Designing a nanobody against the Escherichia CPZ-55 prophage protein

The target, CPZ-55 prophage protein: MLALRVVFGIARTVAERVSDLKHSPLSEQPLKRQMLRLWAEYSLGTINRLIAGKLKDGSSLHECSPDEKEFVKRLKLIRADIHSQLASVGCDLED

The starting nanobody: QVQLQQSGGGLVQAGGSLRLSCAASGRFFRVFNMGWFRQAPGKEREFVGGISAFPGSTTYADSVRGRFTISRDDAKATVYLQMNSLKPEDTAVYYCATNFNTLDLRYEEDYFIWGQGTQVTVSS

Co-folded model of the target and the binder:
């Protein structure tokens, strides 16, 4: 599923960038945090639009197929994990 | 939502040069990795080259290495494909695309927002 590939890429990338930030010299951390914050804002926005798209197409969650319901649940779990990882480096963002 | 607007392209003699532009809407350009792909008549779409968001590293397909250069201008939210020493086999529709969620820029399935395409025709 193409949309799932996007979201797995987001989840992997946040983990890599958070790890990189944590292991970066202090002099590099402010810029990396700033870039991570901007990237995260876009990525969470993308996830939120994917969730909204499933509901906005006239489909409520109860009208979705089992696969679509599972997809939305996975998106919400990944979104929560992203927020947790961002918090670990001081990049908290509004959901 | 981000939109990509392509410009440039056209007809050029072999050995000539063209510069393609791909402008992104919105304020998130700085976090996008940008890729260029092309599709010649009767062929599958292929990777041409890409540029990462930070630190701006470039990668090129072997067929264009040394002749094509990708650059980005964050102030104008635009990525460029400078094509030099053009050959008839470079004739194709060229697409820019964006991703933000992988470090490997070569695979088209990782790109989720695509420009409209720009025809480049190289006459012999």
């Amino acid at each position: 599923m193409l949309a799932l590939r996007v979201v797995f890429g987001i989840a992997r990338t946040v983990a890599e960038r958070v790890s990189d930030l944590k292991h970066s010299p202090l002099s590099e951390q402010p810029l990396k945090r700033q870039m991570l914050r901007l990237w995260a804002e876009y990525s969470l926005g993308t996830i939120n639009r994917l969730i909204a798209g499933k509901l906005k197409d006239g489909s409520s969650l109860h009208e979705c197929s089992p696969d679509e319901k599972e997809f939305v649940k996975r998106l919400k779990l990944i979104r929560a994990d992203i927020h947790s990882q961002l918090a670990s480096v001081g990049c908290d963002l509004e959901d | 939502q981000v939109q990509l607007q392509q410009s440039g392209g056209g007809l050029v003699q072999a050995g000539g040069s063209l510069r393609l532009s791909c402008a992104a809407s919105g304020r998130f350009f700085r976090v996008f990795n940008m890729g260029w792909f092309r599709q010649a008549p009767g062929k599958e779409r292929e990777f041409v080259g890409g540029i990462s968001a930070f630190p701006g590293s470039t990668t090129y397909a072997d067929s264009v290495r040394g002749r094509f250069t990708i650059s980005r201008d964050d102030a104008k939210a635009t990525v460029y494909l400078q094509m030099n020493s053009l050959k008839p086999e470079d004739t194709a529709v060229y697409y820019c695309a964006t991703n933000f969620n992988t470090l490997d820029l070569r695979y088209e399935e990782d790109y989720f927002i695509w420009g409209q395409g720009t025809q480049v025709t190289v006459s012999s």

The site is helical. The binder's CDR1 loop lies against target M35, L38, W39, E41 and Y42, while CDR3 reaches from target W39, Y42 and S43 across to R5, V6, G9, I10 and T13. Numbering runs sequentially along each chain and follows no antibody scheme. All structures and changes in binding here are computed, not measured. Each round makes substitutions in the best binder so far, the incumbent.

1. Would F32L+F100N+N101L+T102A be preferred over the starting design? Yes, it is predicted to bind far better and becomes the incumbent. Binder N100 gives up the phenylalanine's contact with target I10, keeps the backbone hydrogen bond to W39 and adds a hydrogen bond to S43, suggesting that a small polar group suits this spot. Binder L101 loses hydrogen bonds but still rests on target G9 and I10, A102 gains a backbone bond to target T13, and L32 stays against target Y42. No substitution can be credited alone.

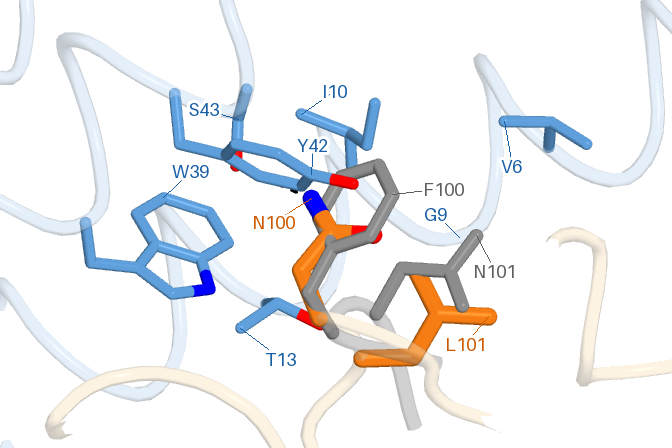
F100N and N101L, old side chains gray and new ones orange, with target residues including I10, W39 and S43 in blue. Dashes in these pictures mark polar contacts in a single prediction; only those that persist from model to model count as bonds in the text.

2. Briefly, what does V31W+N100I+E109W+F112I do to predicted binding? It impairs it severely, leaving no reliable pose. Tryptophan may be too bulky where binder V31 meets target L38 and W39, and isoleucine's side chain cannot hydrogen-bond to S43.

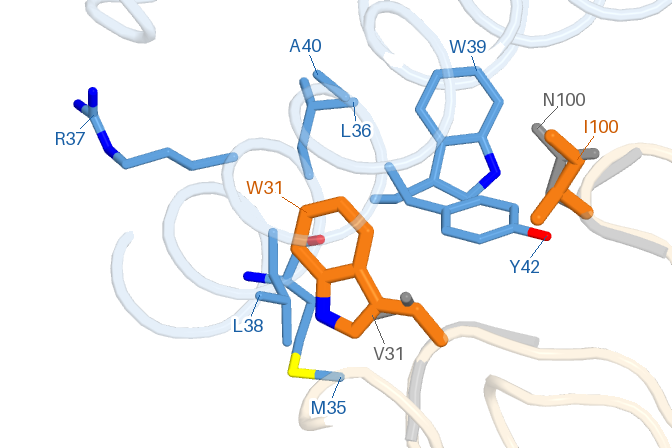
V31W and N100I laid onto the earlier pose, near target L38, W39 and Y42.

3. Does L101F+E109D+D110P+F112W weaken or strengthen the modelled grip? It weakens it greatly, and the binder's placement becomes uncertain. Proline removes the charge that pairs binder D110 with target R5, and the larger rings may crowd target V6, G9 and I10.

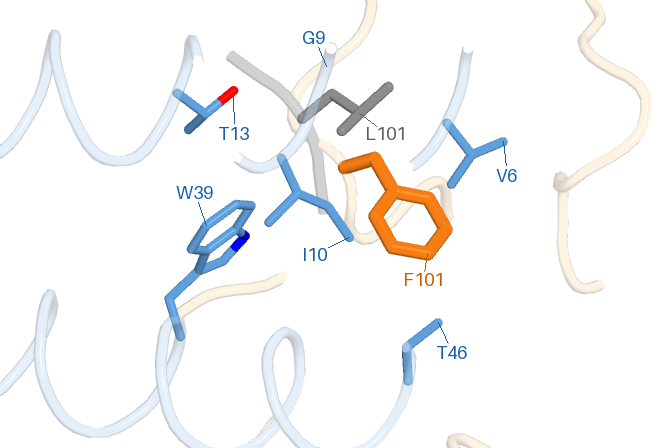
L101F with target V6, G9, I10 and T13.

4. Should we expect R30G+N100G+L103R+D110S to bind worse than the incumbent? Yes, far worse, and no convincing complex is predicted. Side chains that meet target M35, S43 and R5 are cut back together, which plausibly leaves too little to hold on with.

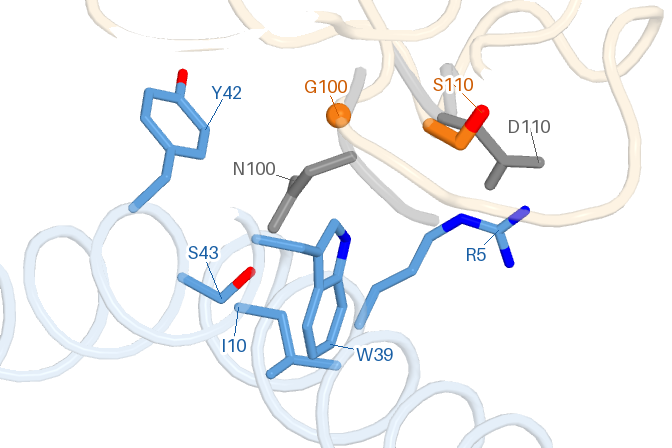
N100G and D110S laid onto the earlier pose, near target R5, W39 and S43.

5. Is L103G+Y107E+D110Y+F112L predicted to bind less or more avidly? More avidly, so it becomes the incumbent. Binder Y110 lies against target R5 in place of a salt bridge, and L112 keeps target V6 while releasing L2. Binder G103 and E107 make no lasting contact. Elsewhere, binder E109 picks up target L2, and A102 adds a backbone hydrogen bond to target R12, so the gain may reflect a resettled loop.

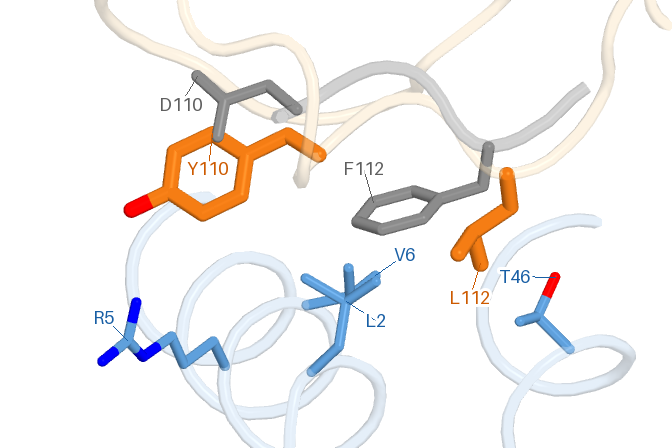
F112L and D110Y with target L2, R5 and V6.

6. True or false: F28I+L32W+N100R+L101I would boost affinity? False; predicted affinity falls steeply, with no dependable pose. Binder L32 and N100 both touch target Y42, where tryptophan and arginine together may not fit.

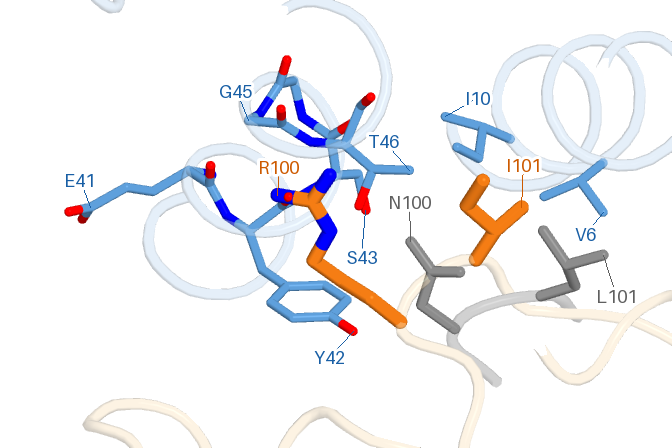
N100R and L101I laid onto the earlier pose, near target I10, Y42 and S43.

7. Would N100F+L101N+A102T+Y110D, which restores four starting residues, be preferred? No, the incumbent is predicted to bind far better. The salt bridge from position 110 to target R5 returns, but hydrogen bonds to target W39, S43, R12 and T13 disappear. That charge pair apparently cannot make up for a loosened CDR3.

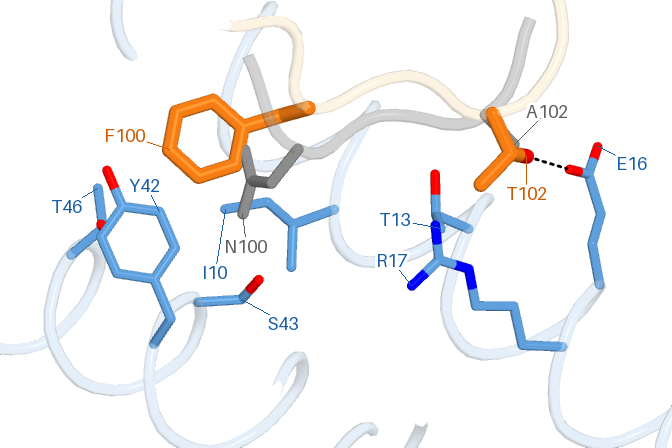
N100F and A102T with target I10, T13, Y42 and T46.

8. How does R30F+L32W+N100L+E109I affect computed binding? It impairs it badly, and no clear pose emerges. Hydrophobic side chains cannot reproduce binder N100's bond to target S43 or the salt bridge that the incumbent's E109 makes with target R5, which may explain the drop.

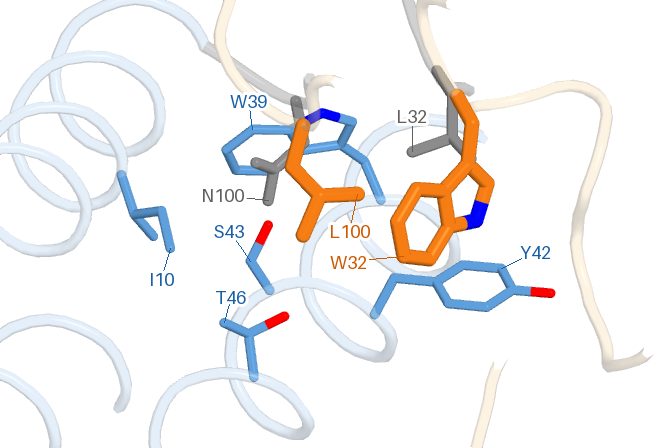
N100L and L32W with target W39, Y42 and S43.

9. Does R27M+F28Y+N100S+E109D loosen or tighten the predicted grip? It loosens it. Binder Y28, S100 and D109 preserve their predecessors' contacts, including the hydrogen bond to target S43. Binder M27, however, loses the salt bridge to target E41, making it the likeliest cause, though it is not tested alone.

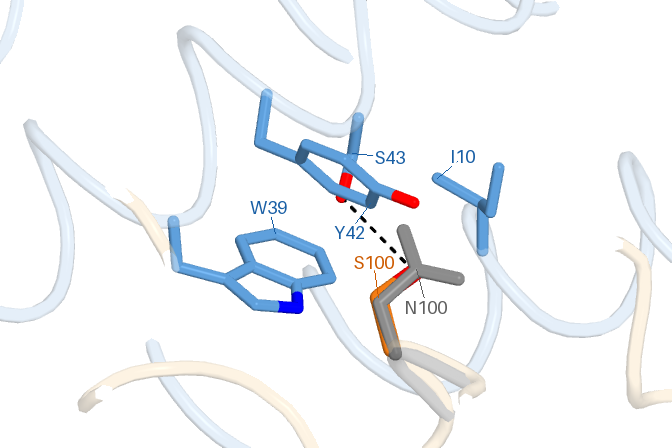
N100S with target W39, Y42 and S43.

10. Should F28I+L32F+N100P+L101N bind worse than the incumbent? Yes, far worse by prediction, with no trustworthy placement. Proline lacks both a backbone NH and a polar side chain, so it may disrupt the bonding to target W39 and S43. Asparagine also offers target I10 a less hydrophobic partner than leucine does.

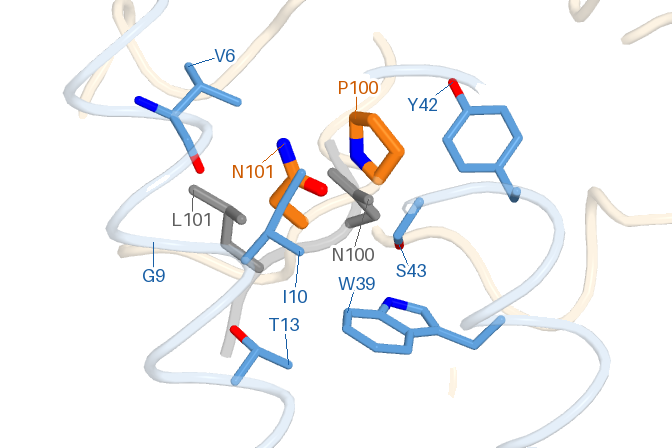
L101N and N100P laid onto the earlier pose, near target G9, I10, W39 and S43.

11. Is F28I+R30S+N100P+Y110D expected to bind less or more avidly? Much less avidly, and its pose is unresolved. Proline is again a suspect, while the smaller side chains may give up packing against target M35, L38 and Y42.

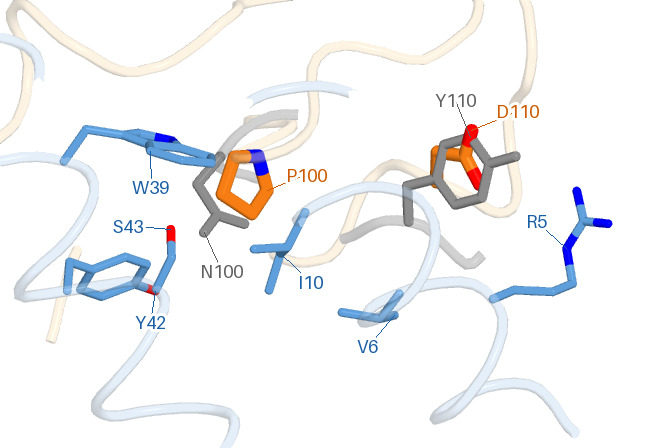
N100P and Y110D with target R5, W39 and S43.

12. True or false: R30F+L32F+N100F+Y110M would raise affinity? False; computed affinity drops sharply. Binder F100 keeps the backbone bond to target W39 but touches S43 without hydrogen-bonding to it. Binder F30 and M110 only graze target M35 and R5, respectively, so the loss may be spread across both loops.

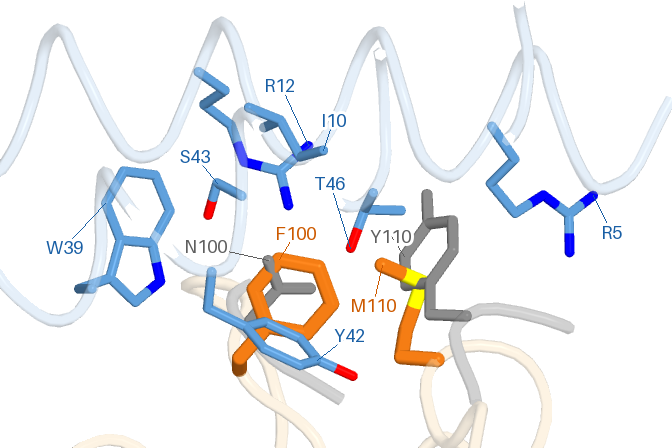
N100F and Y110M with target R5, R12, W39 and S43.

13. Would F28Y+N100L+L101Y+L112I be preferred for engaging the target? No, the incumbent's modelled binding is far better. The tyrosines add hydrogen bonds to target E41 and R12, but binder position 100 loses its bond to target S43, and A102 its backbone bond to target R12. New hydrogen bonds need not repay lost ones.

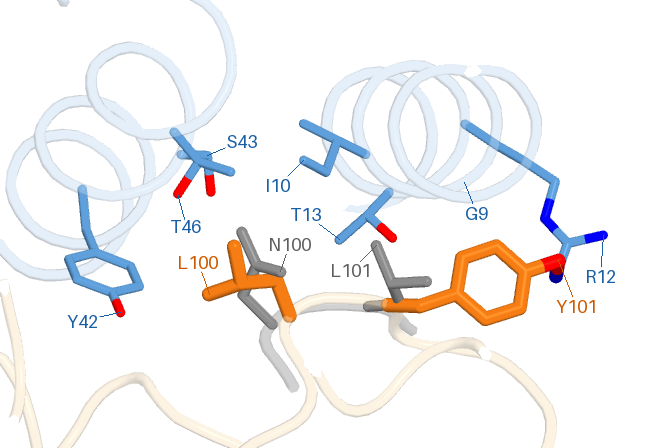
N100L and L101Y with target G9, I10, R12 and Y42.

14. What does R27D+F28L+R30K+I113Q do to predicted binding? It impairs it greatly, even though binder Y110 gains a hydrogen bond to target R5. Aspartate cannot pair with the likewise negative target E41, binder L28 keeps only target Y42, and K30 merely brushes target M35 and L38. Position 113 stays marginal, so the damage probably lies in CDR1.

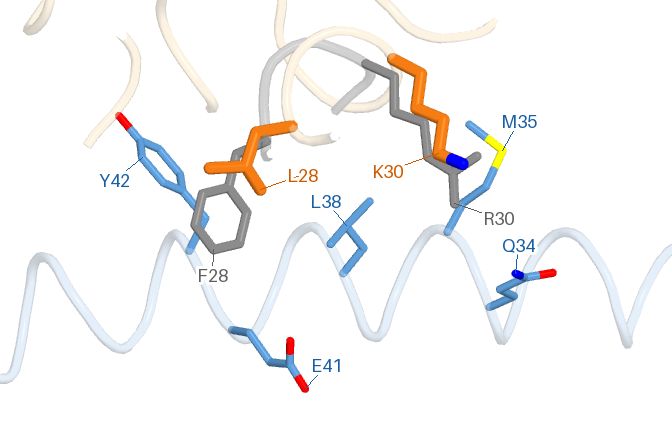
F28L and R30K with target M35, L38, E41 and Y42.

15. Does F28T+R30A+V31I+L32A weaken or strengthen the computed grip? It weakens it drastically, leaving no credible pose. Three of these side chains shrink, probably uncovering the largely hydrophobic surface of target M35, L38 and Y42.

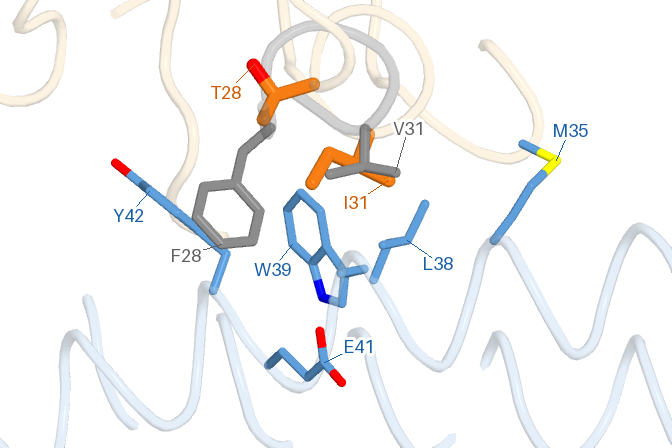
V31I and F28T with target M35, L38, W39 and Y42.

16. Should we expect R27K+F28W+V31A+E109M to bind worse than the incumbent? Yes, the prediction is far worse. Binder K27 preserves the salt bridge to target E41, but W28 loses target L38, A31 loses target M35, and M109 loses target L2 and the charge pairing with R5. These losses may add up.

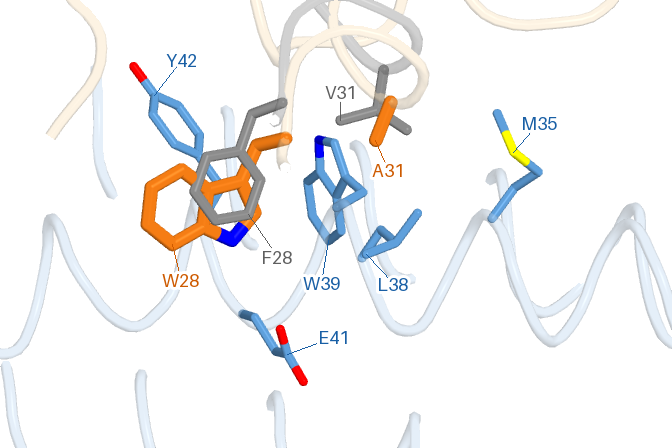
V31A and F28W with target M35, L38, E41 and Y42.

The best design carries the substitutions of rounds 1 and 5, F32L+F100N+N101L+T102A+L103G+Y107E+D110Y+F112L. It is predicted to bind far better than the start, with moderate confidence in the modelled interface.

Its sequence: QVQLQQSGGGLVQAGGSLRLSCAASGRFFRVLNMGWFRQAPGKEREFVGGISAFPGSTTYADSVRGRFTISRDDAKATVYLQMNSLKPEDTAVYYCATNNLAGDLREEEYYLIWGQGTQVTVSS

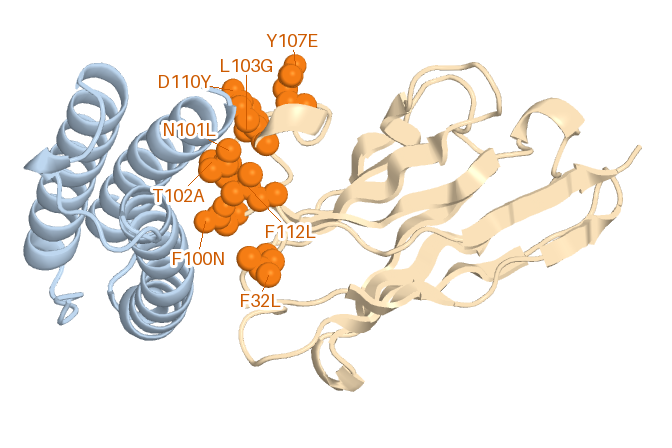
The final complex, target pale blue and binder pale orange, with side chains that differ from the start as orange spheres.

What does this target want from a binder? Because substitutions always come in groups here, each preference is an inference. In CDR1, the predictions favor a positive charge at 27 for target E41, and phenylalanine at 28 spanning target L38, E41 and Y42. Binder R30, V31 and L32 complete the cover of that helix with one long side chain and two modest hydrophobic ones.

In CDR3, they favor a small polar residue at 100 that bonds to target W39 and S43, as asparagine does. Next come leucine at 101 against target G9 and I10, and alanine at 102, whose backbone reaches target R12 and T13. An acidic residue at 109 and tyrosine at 110 share target R5, while leucine at 112 covers target V6.

The predictions disfavor designs that put a bulky or hydrophobic residue, glycine or proline at 100, remove the charge at 27 or 109, or trim the side chains of CDR1.